Side-chain edits in a nanobody against a rhodanese domain-containing protein

The starting design is a nanobody modelled against a rhodanese domain-containing protein, which it meets through its CDR2 and CDR3 loops. All structures and binding effects here are computed, not measured.

Target: MLPLITRDELRDGLETGTLVAVDTMPTAYYEKEHLPGAVNIPGFPYEQAAGSTDRHAPVVLPDRSADIVVYCANAPCRNSEFVGARLIELGYPNVRKYREGIEDWVAAGLPTVAAP

Starting design: QVQLVESGGGLVQAGGSLRLSCAASGRTDDIDAMGWYRQAPGKQRELVAAIFPADITLYGDFVKGRFTISRGNAKNTVYLQMNSLSVEDTAVYYCAAIENFDFSGGSFYEEDIDYWGQGTQVTVSS

Modelled complex:
């Protein structure tokens, strides 16, 4: 089970550039709305999350020492658990989960971005 | 209510192909994920294929590229193209659907299926 991070701690880390956010929603959802600066590793379907992580992580997370936060839509969403677990298996030691996900971020009035 | 009706099953020789269809009728506006399960005699039901919003697909490991799930133009119909069939594919094939799929809580798990079809028999002869 991944260590958790709070919304406020994540916000602060993104503003200071000390955290890397990973959006684990399907890419179509990521393109419509994601946390500022987040990269995408789709974690759904769960059965494909490990393969997706293997393909994407070398490209979007080249620094294995990075302080990584994985998230998805909301607390019941498990995409981030499967992606985060695979990242640890691949040698990324610093992975935490933003459990409440982008729905909590938006409900708090924090900004999001879309892909052009 | 939603009803799922399968068609396209039957007897086929090993190495042959079949195309299964599933049509959803009734209040289908909220049907977001559809797929296929199968059950051979004496075995548990197992996932064959599923299609989700944004046309994301999932296949059971035994499929190995032989089957393809797709949506029809009306979006309330799904197809399963089955190629290179073997005797081990003999089973009753069930259409299944999840209402209001939102990526929380699960994938295409049997316990989360809201609607099941009556099944169509596929028999592969040697």
């Amino acid at each position: 089970m991944l260590p958790l991070i709070t919304r406020d701690e994540l916000r602060d880390g993104l503003e200071t550039g000390t955290l890397v956010a990973v959006d684990t929603m399907p890419t179509a959802y990521y393109e419509k709305e994601h946390l500022p600066g987040a990269v995408n590793i789709p974690g759904f379907p769960y059965e494909q999350a490990a393969g997706s992580t293997d393909r994407h992580a070398p490209v979007v997370l080249p620094d294995r020492s990075a302080d990584i936060v994985v998230y998805c839509a909301n607390a019941p969403c498990r995409n981030s658990e499967f992606v985060g677990a695979r990242l640890i298996e691949l040698g990324y030691p610093n992975v935490r989960k933003y459990r409440e996900g982008i729905e909590d971020w938006v409900a708090a009035g924090l900004p999001t971005v879309a892909a052009p | 209510q939603v009803q799922l009706v399968e068609s396209g099953g039957g007897l086929v020789q090993a190495g042959g192909s079949l195309r299964l269809s599933c049509a959803a009728s009734g209040r289908t506006d909220d049907i977001d994920a559809m797929g296929w399960y199968r059950q051979a005699p004496g075995k548990q039901r197992e996932l064959v294929a599923a299609i989700f919003p944004a046309d994301i697909t999932l296949y059971g490991d035994f499929v190995k590229g032989r089957f393809t799930i797709s949506r029809g133009n009306a979006k309330n119909t799904v197809y399963l193209q089955m190629n290179s069939l073997s005797v081990e594919d003999t089973a009753v094939y069930y259409c299944a659907a999840i209402e209001n799929f939102d990526f929380s809580g699960g994938s295409f798990y049997e316990e989360d299926i809201d609607y099941w079809g009556q099944g169509t028999q596929v028999t592969v002869s040697s």

Numbering runs sequentially along each chain, not by an antibody scheme. Binder Phe52, Phe101 and Phe103 gather around target Phe44, with Phe103 also reaching target Pro26 and Tyr29. In CDR2, Ile56 rests on target Pro26 and Pro45, Leu58 lies against Pro45 and Glu47, and the Thr57 backbone hydrogen-bonds to Gln48. In CDR3, Ser104 touches target Pro76, and Ser107 hydrogen-bonds to target Glu47. Each step edits the working design, meaning the best variant so far.

1. F103D presumably makes the binder far inferior to the working design. Binder Phe103 lies against target Pro26, Tyr29 and Phe44, whereas the aspartate variant cannot be placed reliably. Losing that nonpolar cover is probably more than this version of the interface can absorb.

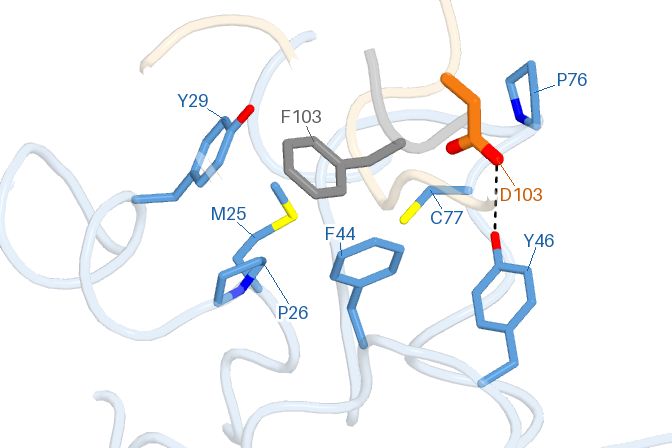
F103D near target Pro26, Tyr29 and Phe44, with the old side chain gray, the new one orange and target residues blue. In every panel, a dashed line is a polar contact in that particular model; the text goes by what most predictions agree on, which may be fewer bonds.

2. The S107R variant is predicted to lose much binding strength against the working design. Binder Ser107 hydrogen-bonds to target Glu47. Arginine might seem a natural partner for glutamate, but no dependable pose emerges, suggesting that fit matters more here than opposite charge.

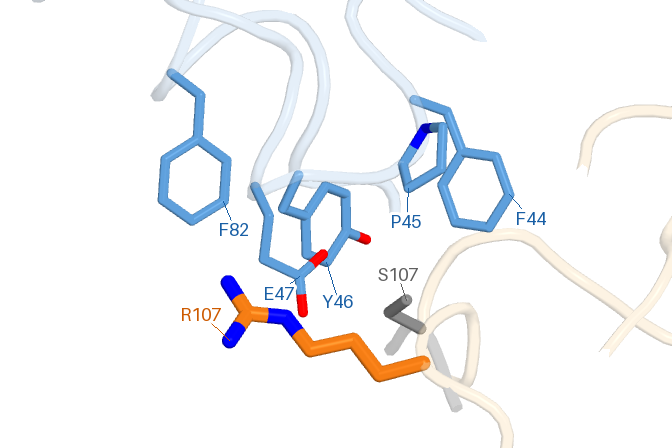
S107R beside target Tyr46 and Glu47.

3. For binding, F103R is predicted to be very harmful. A flexible, charged side chain replaces the ring on target Pro26, Tyr29 and Phe44. Its position is uncertain, but it probably suits this largely nonpolar patch poorly.

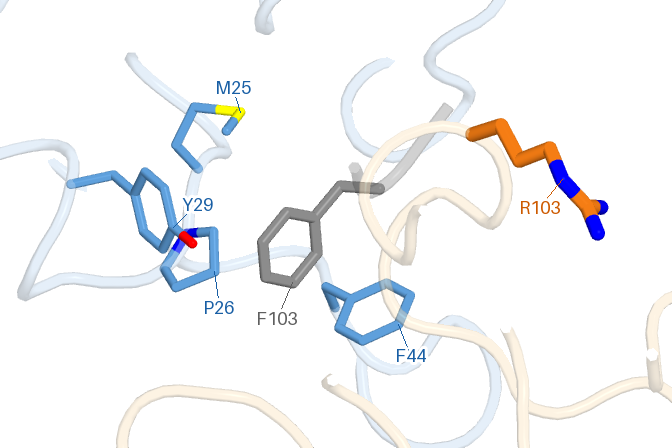
F103R laid onto the earlier pose, near target Pro26, Tyr29 and Phe44.

4. S107K is expected to give a much inferior binder. Lysine could in principle replace serine's hydrogen bond to target Glu47 with a salt bridge, yet the modelling settles on no clear arrangement. As with arginine, length may be the obstacle.

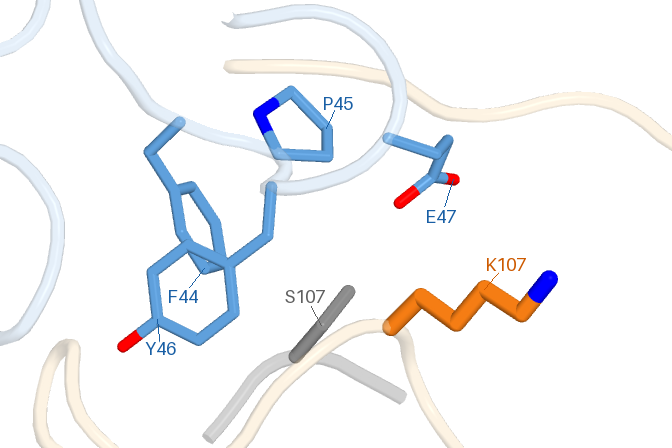
S107K with target Pro45, Tyr46 and Glu47.

5. With F101I, the modelled interaction loses strength. Binder Phe101 leans on target Phe44, and the variant's contacts are unresolved. Isoleucine is also hydrophobic, so the flat shape of the ring may be what counts.

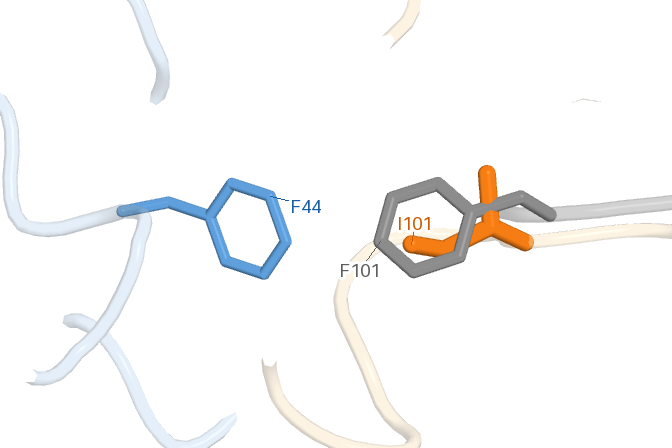
F101I beside target Phe44.

6. S107F is computed to be very harmful to binding. Phenylalanine lacks the hydroxyl that bonds to target Glu47 and needs much more room. Either could explain the result, and there is no trustworthy pose to tell them apart.

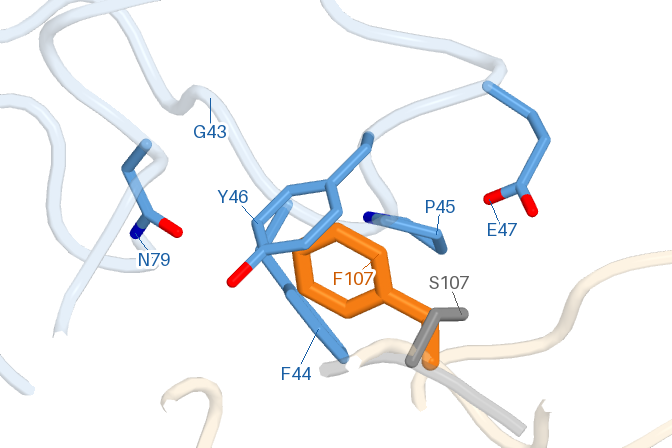
S107F overlaid on the earlier pose, near target Tyr46 and Glu47.

7. F103H leaves the binder inferior in predicted binding, though less drastically than the charged replacements in steps 1 and 3. Histidine's placement is uncertain, but its smaller, more polar ring may preserve some of phenylalanine's fit against target Pro26, Tyr29 and Phe44.

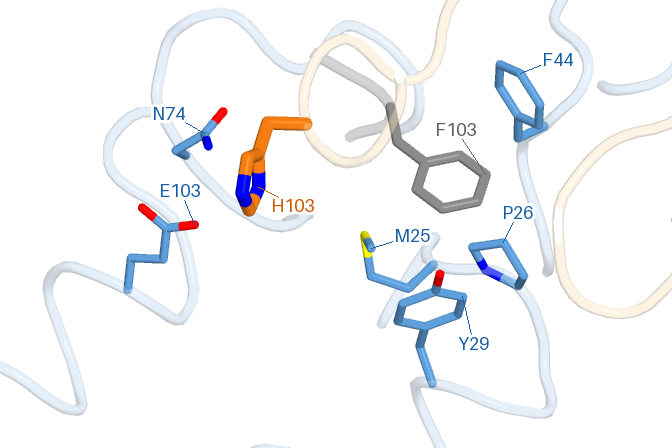
F103H laid onto the earlier pose, among target Pro26, Tyr29 and Phe44.

8. The L58Q variant loses predicted binding strength. Binder Leu58 sits against target Pro45 and Glu47. The variant gives no reliable geometry, but a polar amide is plausibly a poorer neighbour for the proline ring.

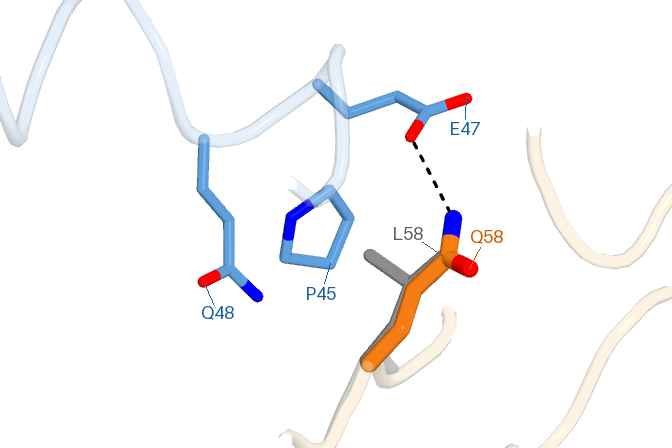
L58Q near target Pro45, Glu47 and Gln48.

9. For binding, F101P is predicted to be harmful. Proline removes the aromatic contact with target Phe44 and constrains the backbone. Its own contacts are unclear, but the result agrees with step 5 in suggesting a preference for an aromatic ring.

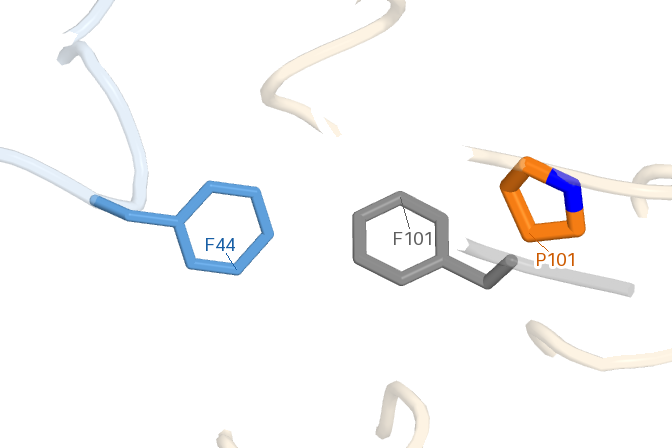
F101P next to target Phe44.

10. F52T is expected to make the binder far inferior. Binder Phe52 is the CDR2 member of the aromatic cluster around target Phe44. Threonine is probably too short to fill that role, although the variant cannot be positioned with confidence.

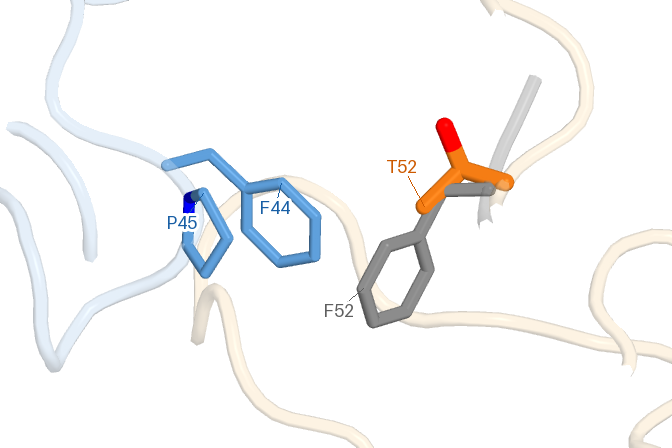
F52T overlaid on the earlier pose, beside target Phe44 and Pro45.

11. With G106M, the computed interaction weakens greatly. Binder Gly106 only grazes target Phe44 and Tyr46, and no convincing pose is found with methionine. A residue can matter despite little contact: glycine may allow a close approach or a backbone turn that a side chain prevents.

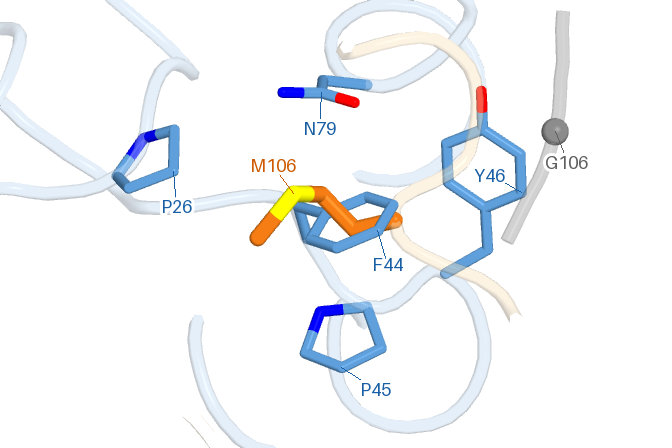
G106M laid onto the earlier pose, near target Phe44, Pro45 and Tyr46.

12. G105S is predicted to be highly beneficial for binding. Neither glycine nor serine makes a lasting target contact here, but the neighbours change. Binder Ser104 gains a backbone hydrogen bond to target Tyr46, and binder Gly106 pairs with the same residue backbone to backbone, while binder Ile56 loses touch with target Pro45. Serine is less flexible than glycine and may steady CDR3 in a shape that offers these bonds. The working design now carries G105S.

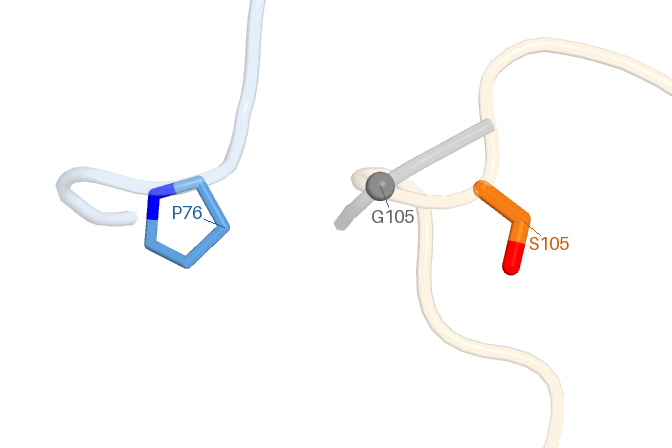
G105S with target Pro76.

13. Y109D presumably makes the binder far inferior to the new working design. Binder Tyr109 only brushes target Tyr46, and aspartate holds no consistent contact. Both backbone hydrogen bonds to Tyr46 disappear, and binder Ile56 returns to target Pro45. This reverses the contact changes of step 12, suggesting that Tyr109 supports the loop's shape.

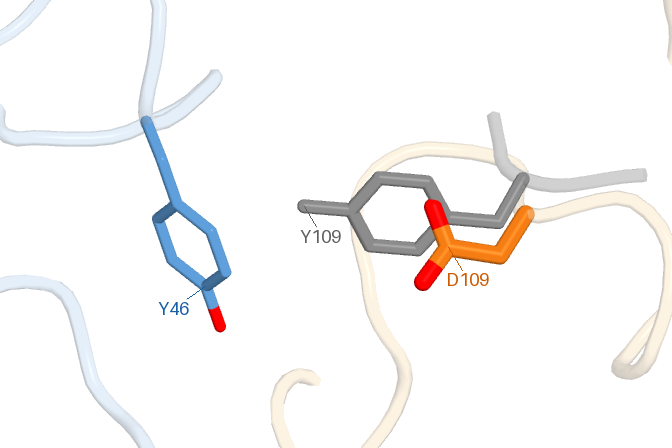
Y109D near target Tyr46.

14. The G106L variant loses much of its predicted binding strength. Binder Gly106 now hydrogen-bonds to the backbone of target Tyr46, whereas the leucine variant has no well-defined placement. Like methionine, leucine is probably too bulky where the chains come so close.

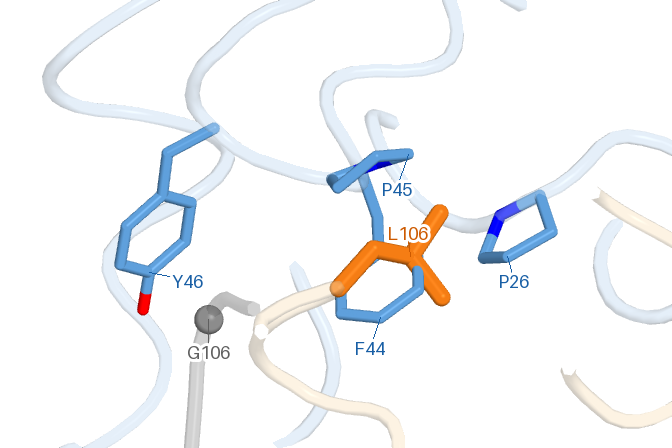
G106L overlaid on the earlier pose, beside target Phe44, Pro45 and Tyr46.

15. For binding, I56V is computed to be beneficial. Valine keeps the contacts that isoleucine makes at this stage, with target Pro26 and Phe44. Binder Ala54 gains packing against target Tyr29, while binder Ser104 gives up its backbone bond to target Tyr46. Having one carbon fewer may let CDR2 settle more snugly. I56V joins G105S in the working design.

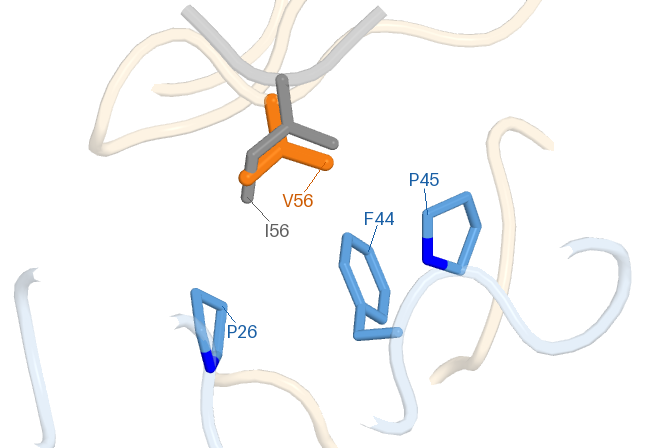
I56V among target Pro26, Phe44 and Pro45.

16. F103D is expected to leave the binder about on par with the working design. Binder Phe103 by now covers target Met25, Pro26, Tyr29 and Phe44. Aspartate instead touches and hydrogen-bonds to target Asn74, though it sits near the like charge of target Glu103, and binder Phe52 gains contact with target Pro45. The same edit fares very badly in step 1, so the two retained edits may secure the interface enough to permit this trade. The working design keeps Phe103.

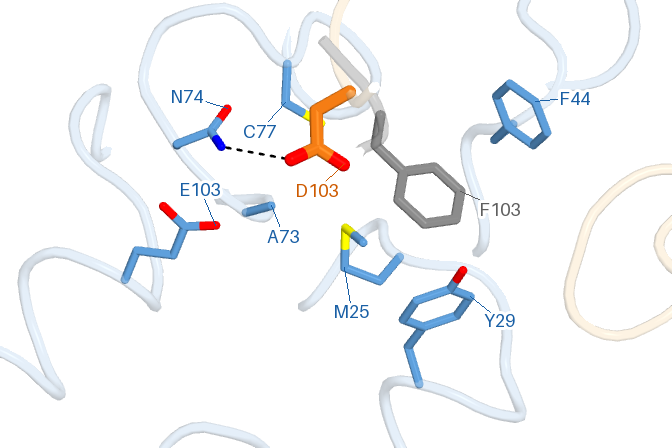
F103D with target Tyr29, Phe44, Asn74 and Glu103.

17. With S107N, the modelled interaction loses a great deal of strength. Asparagine can donate a hydrogen bond, as serine does to target Glu47, yet the variant yields no credible pose. Even this modest enlargement seems to upset the fit.

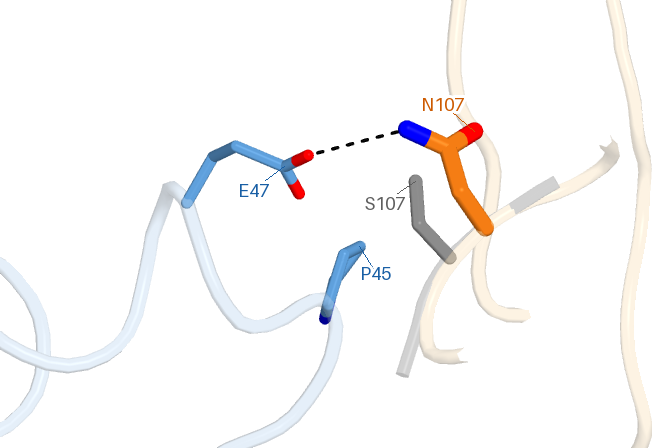
S107N beside target Pro45 and Glu47.

18. L58Q is predicted to harm binding in this background too. Glutamine keeps leucine's contact with target Pro45 and swaps packing against target Glu47 for a hydrogen bond. However, binder Ser107 loses its own bond to Glu47, and binder Thr57 loses its backbone bond to target Gln48. The new bond apparently costs more than it contributes.

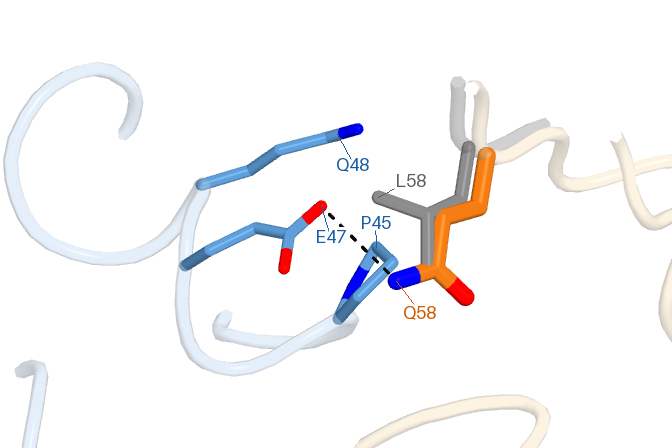
L58Q alongside target Pro45, Glu47 and Gln48.

The best variant in the series carries G105S and I56V. It ranks far above the starting design in predicted binding, and its interface is modelled with moderate confidence.

Final design: QVQLVESGGGLVQAGGSLRLSCAASGRTDDIDAMGWYRQAPGKQRELVAAIFPADVTLYGDFVKGRFTISRGNAKNTVYLQMNSLSVEDTAVYYCAAIENFDFSSGSFYEEDIDYWGQGTQVTVSS

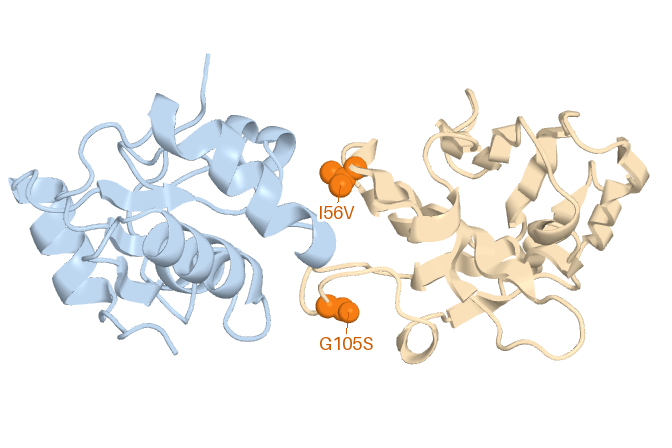
The final complex, with the target pale blue, the binder pale orange and the side chains changed by I56V and G105S as orange spheres.

Against this target, the predictions favor nonpolar cover over target Phe44, Pro26 and Tyr29. Aromatic rings suit binder positions 52 and 101, and valine is preferred to isoleucine at 56. Phenylalanine also suits binder position 103, where aspartate matches it only in the variant carrying both retained edits. Leucine at binder position 58 fits against target Pro45 and Glu47 while leaving nearby hydrogen bonds intact.

Along target Tyr46 and Glu47, the predictions favor small residues and a well-supported CDR3: glycine at binder position 106 for the backbone pairing, serine at 107 for the bond to glutamate, and Ser105 and Tyr109, which appear to shape the loop. They argue against adding bulk at 106 or 107, even with a complementary charge at 107, against removing the aromatic rings at 52, 101 or 109, and against gaining a hydrogen bond at the expense of existing ones.